User: This minibinder is designed against a Rap1a immunity protein domain-containing protein from Methylobacterium. How does the starting design sit on it?

Target: MTPKLYLLACSVAVLTAVPAHGQSGNVGGFGWTKCTEFDAFVGVPQGRTAILGWAMGFMSGVNVVTTARDRSFRDLSGLNADLVIGSIRAFCDAHPDASVVSAVEALQITRPVRPFIQ

Starting design: SLEDLKFAEKQKKEAEKQLEKKIKELIDKLKNDPDISPDEITNMLEQIFSYYGMIDRLELMYEYFKSQL

Computed backbone of the complex, before any changes:
């Protein structure tokens, strides 16, 4: 197996390993990572990349709907990896029985609401 | 409302198409670019995970709108 084929197989395996476990009445995803597991999960670069990407996409998904319904969105500019991860960590430290999705929802409501102008 | 439900479903399916496209782009890049940097791979993976996050959010909104019918 050449190095390129190995990297391809690993990348596909990681991407297709989307949330087969931990789904108790939900569709699952990285956001359902338990707060007690958060530090271990982001302790490796791949986990950090997954949570950061997932969180930004999750918050953007709300904006897709609110732009269409209310012509408004929560401004996500100014968020960077350190701010997002730090916000999730702080929420999880305070709510160890929660999941990352709750932390990301709490982060999103702190963002300014702005009118969508087009 | 039924309009909100249909909109969420449409947006979810569009995001799923973009996810598939981005996965294919990463696979093609890995096969064809022996010099791809770890930073570029990380950036492409972050974009892919962003689509997973958007799809999860849209699924939650779909289920919410469905429950209101």
């Amino acid at each position: 197996m050449t190095p390129k084929l190995y990297l391809l197989a690993c990348s596909v395996a990681v991407l297709t390993a989307v949330p087969a476990h931990g789904q108790s009445g939900n569709v699952g995803g990285f956001g359902w990572t338990k707060c007690t597991e958060f530090d271990a999960f982001v302790g490796v670069p791949q986990g950090r990349t997954a949570i950061l990407g997932w969180a930004m996409g999750f918050m953007s998904g709300v904006n897709v709907v609110t732009t269409a319904r209310d012509r408004s969105f929560r401004d996500l500019s100014g968020l960077n990896a350190d701010l997002v991860i730090g916000s999730i960590r702080a929420f999880c430290d305070a709510h160890p029985d929660a999941s990352v999705v709750s932390a990301v929802e709490a982060l999103q409501i702190t963002r300014p609401v702005r009118p969508f102008i087009q | 409302s039924l309009e909100d439900l249909k909109f969420a479903e449409k947006q979810k399916k569009e995001a799923e198409k973009q996810l598939e496209k981005k996965i294919k782009e990463l696979i093609d890049k890995l096969k064809n670019d022996p010099d791809i940097s770890p930073d570029e791979i990380t950036n492409m993976l972050e974009q892919i995970f962003s689509y997973y996050g958007m799809i999860d959010r849209l699924e939650l909104m779909y289920e919410y709108f469905k429950s209101q019918l």

Expert: None of these binders has been made or assayed, so all structures and outcomes are computed. The binder's first helix meets the target's Val64, Ala68 and Arg69 near one end, and Leu8, Val12 and Leu15 near the other. Its second helix follows a largely nonpolar surface from the target's Thr49 to Val65, also reaching Phe30 and Trp32.

User: What does F7M do?

Expert: It is predicted to be very damaging. The binder's Phe7 rests against the target's Val64 and Ala68, and with methionine no reliable binding arrangement emerges. A flexible chain probably covers these small nonpolar residues less well than a flat ring.

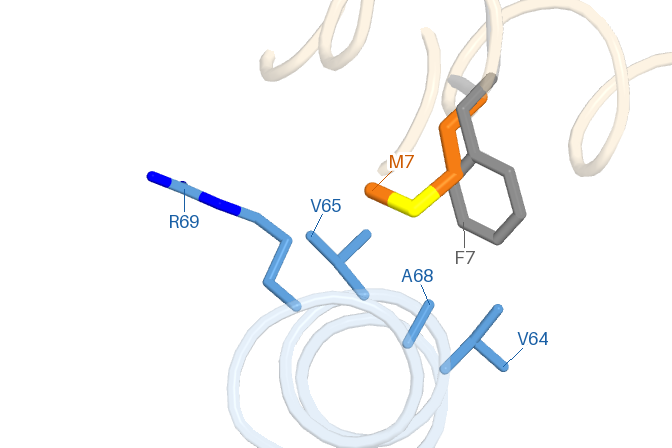
F7M on the parent's pose near target Val64 and Ala68, with the old side chain gray, the new one orange and target residues blue. Throughout, dashed lines are the polar contacts of just the one model drawn; some don't hold up in repeat predictions, and the text doesn't count them.

User: And L30V+M54S?

Expert: Computed binding goes down sharply, and the binder's placement becomes uncertain. In the parent, Leu30 touches the target's Leu8, while Met54 lies over target Gly57, Ser60 and Val64 and makes a backbone hydrogen bond to Gly57. Both substitutions remove nonpolar bulk, so either could be responsible.

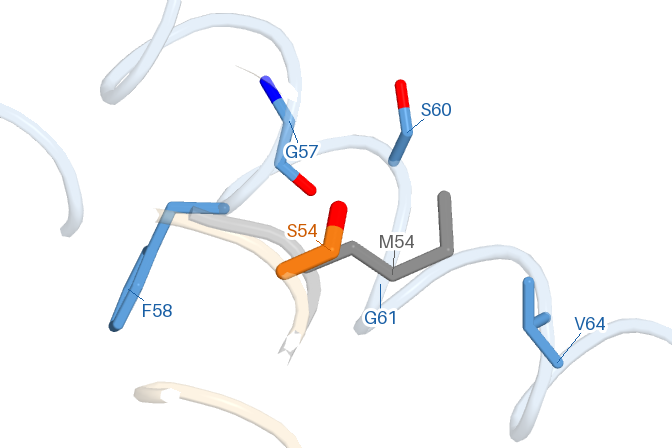
M54S on the parent's pose, beside target Gly57, Ser60 and Val64.

User: How does L45H+S50T fare?

Expert: The modelled interaction gets much weaker, with no dependable pose. Binder Leu45 contacts the target's Leu15, and Ser50 grazes the helix around target Gly53 and Gly57. Histidine may be too polar for the first spot, or branched threonine too bulky for the second.

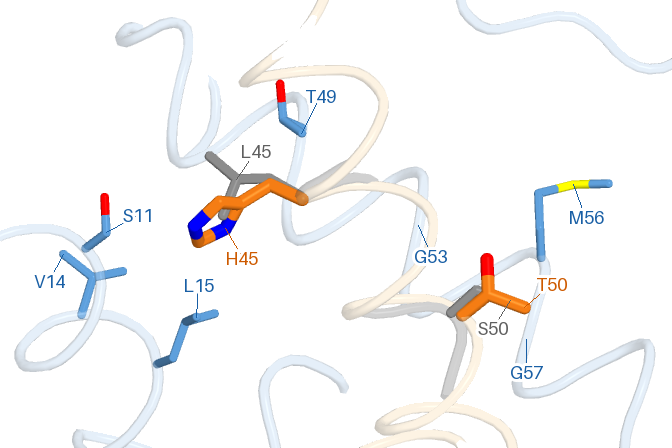
L45H+S50T on the parent's pose, with target Leu15, Gly53 and Gly57.

User: What about T42I+F49K?

Expert: The predicted effect is strongly negative, leaving the complex poorly defined. Binder Thr42 only brushes the target's Thr49, but Phe49 nestles among target Leu15, Phe30, Thr49, Ala50 and Gly53. Putting a charge in that mostly nonpolar site is the likelier cause, though this design does not isolate it.

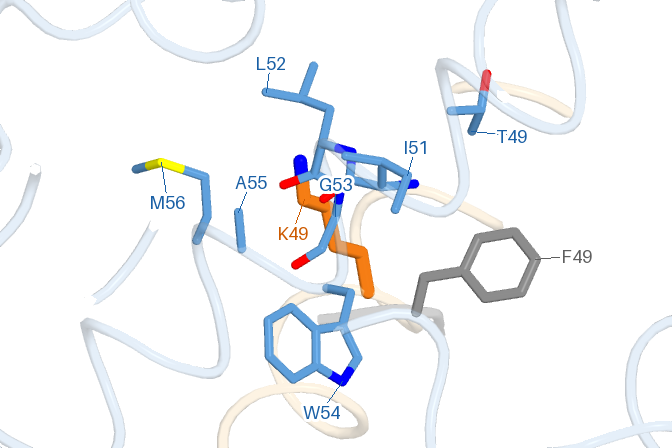
F49K on the parent's pose, near target Thr49, Gly53 and Trp54.

User: What happens with D56L+M61I?

Expert: Computed binding falls steeply, and the design finds no settled position. The parent's Asp56 hydrogen-bonds to the target's Trp54, and its Met61 touches target Val65. Leucine's side chain cannot make that bond, and isoleucine has a shorter reach than methionine; either might matter.

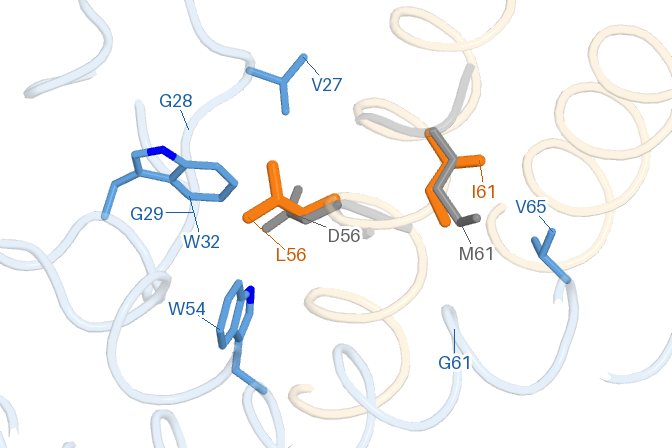
D56L+M61I on the parent's pose, with target Trp32, Trp54 and Val65.

User: And F49Y+L60Y?

Expert: This pair is predicted to be highly damaging. Binder Tyr49 keeps most of phenylalanine's partners, exchanging target Leu15 for Val14. Tyr60, however, has no steady contact, whereas Leu60 fits against the target's Trp32 and Phe58. Binder Leu30 also loses target Leu8, and Asp56 no longer nestles against target Trp54. The contacts cast more suspicion on position 60.

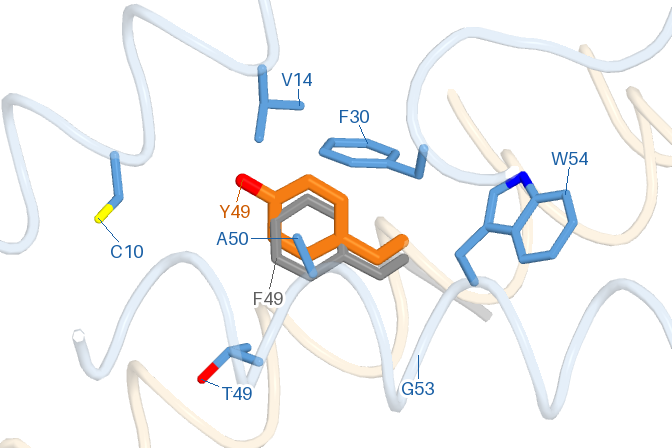
F49Y among target Val14, Phe30, Thr49, Ala50 and Gly53.

User: How about M54Y+L58E?

Expert: The modelled interaction weakens greatly, and no trustworthy pose remains. A rigid tyrosine may not fit where binder Met54 lies close to the target's Gly57. Binder Leu58 only skims target Gly61 and Val65, but glutamate would bring a charge to that nonpolar patch.

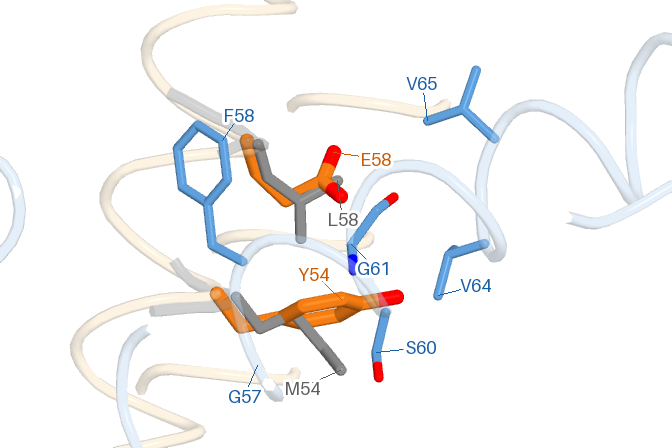
M54Y+L58E on the parent's pose, along target Gly57, Ser60, Gly61 and Val65.

User: What does L60F do alone?

Expert: Its predicted effect is strongly negative. Leucine's contacts with the target's Trp32 and Phe58 give way to an uncertain binding mode. Together with the tyrosine design, this suggests that the site suits a compact aliphatic side chain better than a ring.

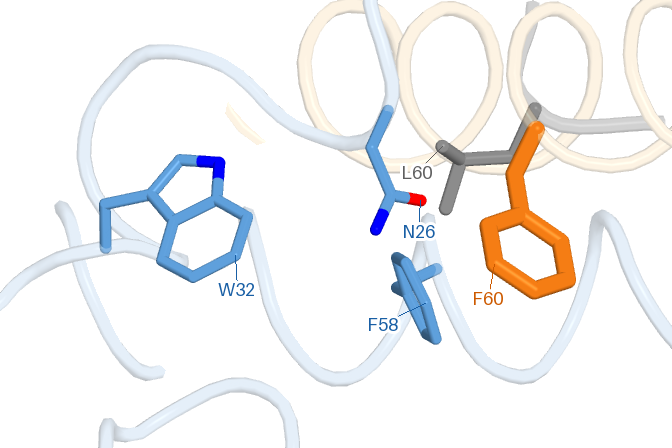
L60F beside target Asn26, Trp32 and Phe58.

User: And T42V+R57P?

Expert: Computed binding drops a long way, without a credible pose. Binder Thr42 is peripheral, but Arg57 lies along the target's Phe58, Gly61 and Val62 and forms a salt bridge with Glu105. Proline cannot reach as far and tends to break helices, making it the more plausible cause.

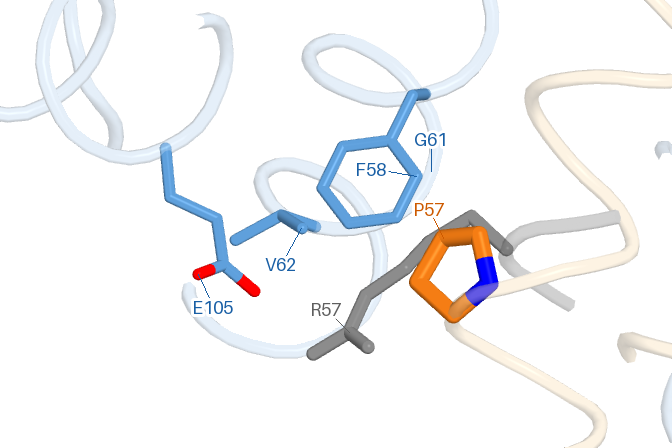
R57P with target Phe58, Gly61, Val62 and Glu105.

User: What about Y52M?

Expert: Y52M is predicted to be advantageous, and this design becomes the parent. Binder Tyr52 touches the target's Val18, whereas Met52 reaches target Met1, Ala9 and Phe30 in a shifted pose. Binder Glu16 gains target Leu5, and Leu19 gains Met1 and Leu5, while Leu30 loses Leu8. A flexible nonpolar chain may let the target's N-terminal stretch settle more comfortably against the binder.

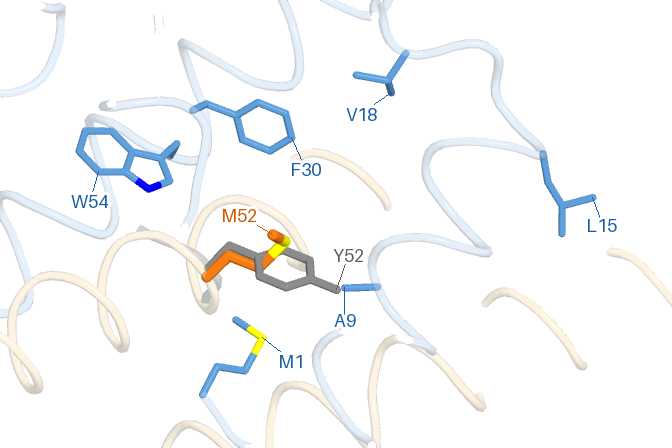
Y52M with target Met1, Ala9, Val18 and Phe30.

User: How does D4E+F7W compare with that parent?

Expert: The modelled interaction is far weaker, and the pose is unresolved. Binder Asp4 touches the target's Arg69 and forms a salt bridge with it. Glutamate keeps the charge but lengthens the chain, while tryptophan may be too large for Phe7's place on target Val64 and Ala68.

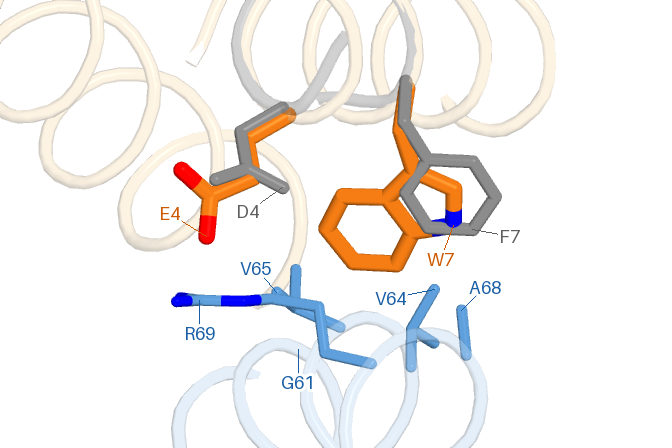
D4E+F7W on the parent's pose, near target Val64, Ala68 and Arg69.

User: And S50G+L58F?

Expert: Computed binding goes up, so both substitutions carry forward. Where binder Ser50 only grazes the target, Gly50 makes a backbone hydrogen bond with target Gly53. Phe58 covers target Gly61, Val64 and Val65, a patch that leucine hardly reaches. Binder Phe7 moves from target Val64 to Val65, Asp4 eases away from Arg69, and Leu19 loses Met1. Glycine may allow a closer approach while the ring fills space beside a target glycine, but their shares cannot be separated.

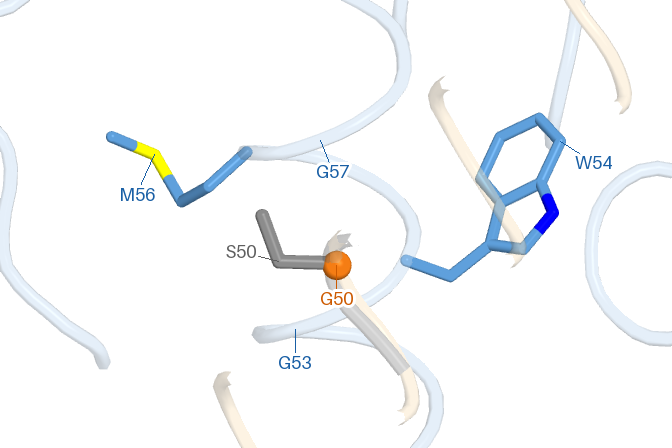
S50G beside target Gly53, Trp54, Met56 and Gly57.

User: What does F7W+Q11R do?

Expert: It is predicted to be severely damaging, with no convincing placement. The parent's Phe7 sits on the target's Val65 and Ala68, and Gln11 touches target Val64. Tryptophan again may crowd the site, although arginine's charge beside a valine could also be costly.

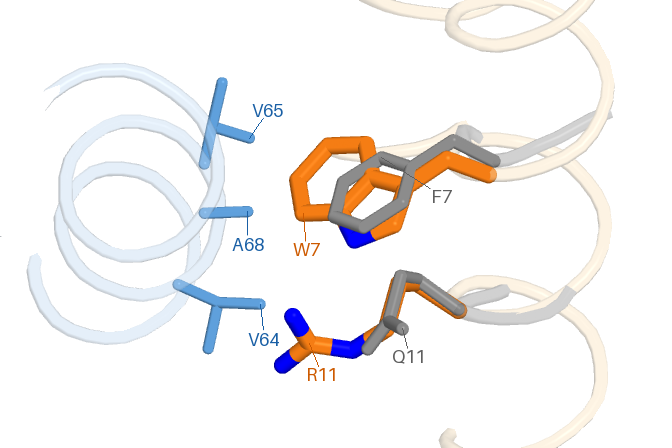
F7W+Q11R on the parent's pose, with target Val64, Val65 and Ala68.

User: How about F49W+G53N?

Expert: The predicted effect is heavily negative, and the arrangement becomes unreliable. Binder Phe49 contacts the target's Phe30, Thr49, Ala50 and Gly53. The binder's own Gly53 passes lightly over target Trp54, Gly57 and Phe58. Both substitutions add bulk where the helices may have little room.

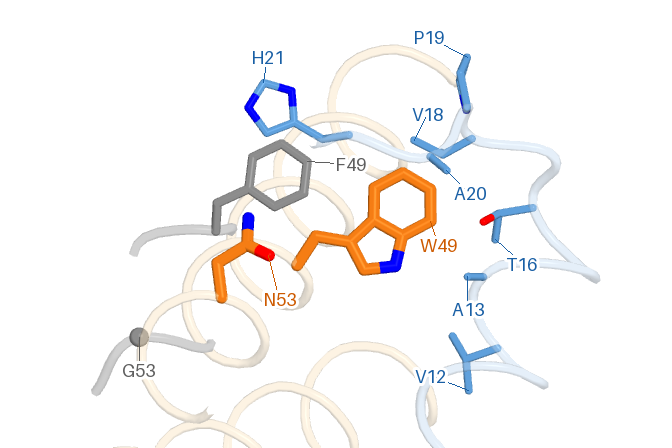
F49W+G53N with target Val12, Thr16, Val18 and His21.

User: And E46I+R57Y?

Expert: The modelled interaction gets stronger, making this the new parent. Binder Ile46, like the glutamate, only brushes the target's Thr49, Leu52 and Gly53. Tyr57 keeps arginine's contacts with target Phe58, Gly61 and Val62 and adds Val65; the Glu105 salt bridge is already absent before this change. The pose shifts, with binder Glu16 and Leu19 leaving target Leu5, and Ile23 leaving Leu8. Broader nonpolar coverage by the ring could explain the gain, but removing the charge at 46 may contribute.

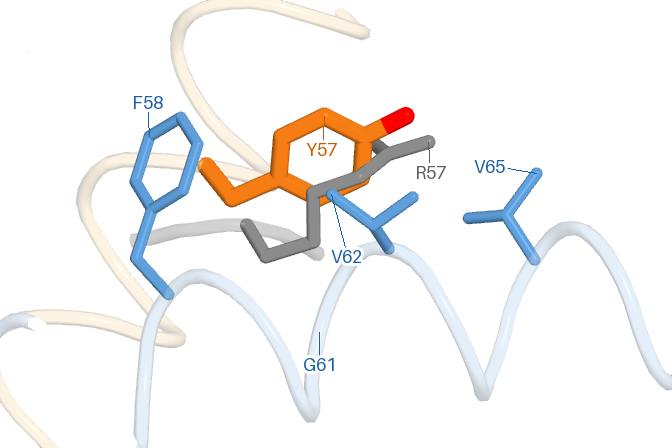
R57Y against target Phe58, Gly61, Val62 and Val65.

User: What does F49W do alone?

Expert: It is predicted to be tolerated, with binding about level, and the parent stays. Binder Trp49 retains the target's Val14, Phe30, Ala50 and Gly53 but loses Thr49, while Glu59 gains a hydrogen bond to the backbone of target Gly25. This points to G53N as the problem in the earlier pair, although the parents differ.

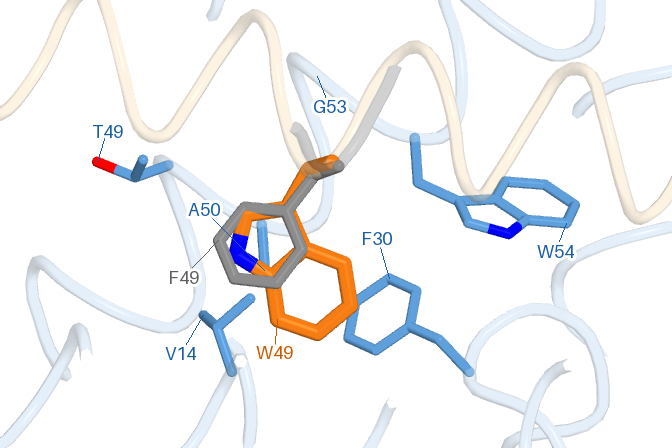
F49W among target Val14, Phe30, Thr49, Ala50 and Gly53.

User: Which design is best overall?

Expert: The one carrying E46I+S50G+Y52M+R57Y+L58F. Its predicted binding is far better than the start's, and its interface is modelled with confidence.

Final design: SLEDLKFAEKQKKEAEKQLEKKIKELIDKLKNDPDISPDEITNMLIQIFGYMGMIDYFELMYEYFKSQL

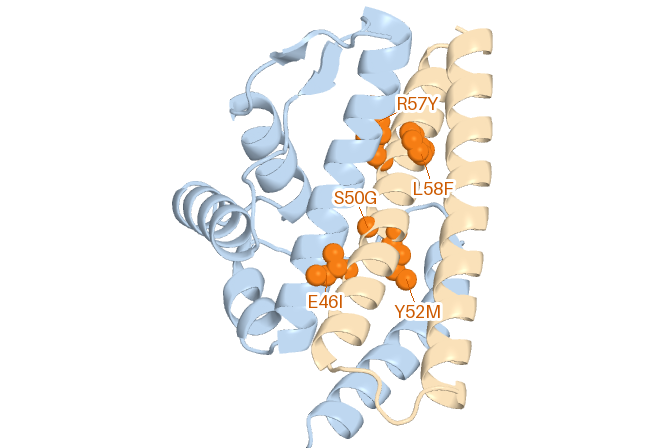
The whole final complex, with the target pale blue, the binder pale orange and side chains that differ from the start as orange spheres.

User: What does this target want from a binder?

Expert: The predictions favor a largely nonpolar helix lying close along the target's Gly53, Gly57 and Gly61. On the binder, that means phenylalanine or tryptophan at 49, by target Phe30, and probably glycines at 50 and 53. Rings at 57 and 58 cover the target around Gly61 and Val65, though each arrives with a second substitution.

Methionine is preferred to tyrosine at binder position 52, which ends up against target His21. Binder Asp56 supplies hydrogen bonds to target His21 and Trp54, while Met54 and Met61 rest on target Ser60 and Val65 respectively. Phe7 and Leu60 look worth keeping, since even the conservative F7M and L60F are predicted to be very damaging.

On the less certain evidence of paired substitutions, the predictions also disfavor charges at binder positions 49 and 58, tryptophan at 7, proline at 57, serine or tyrosine at 54, and added bulk at 50 or 53.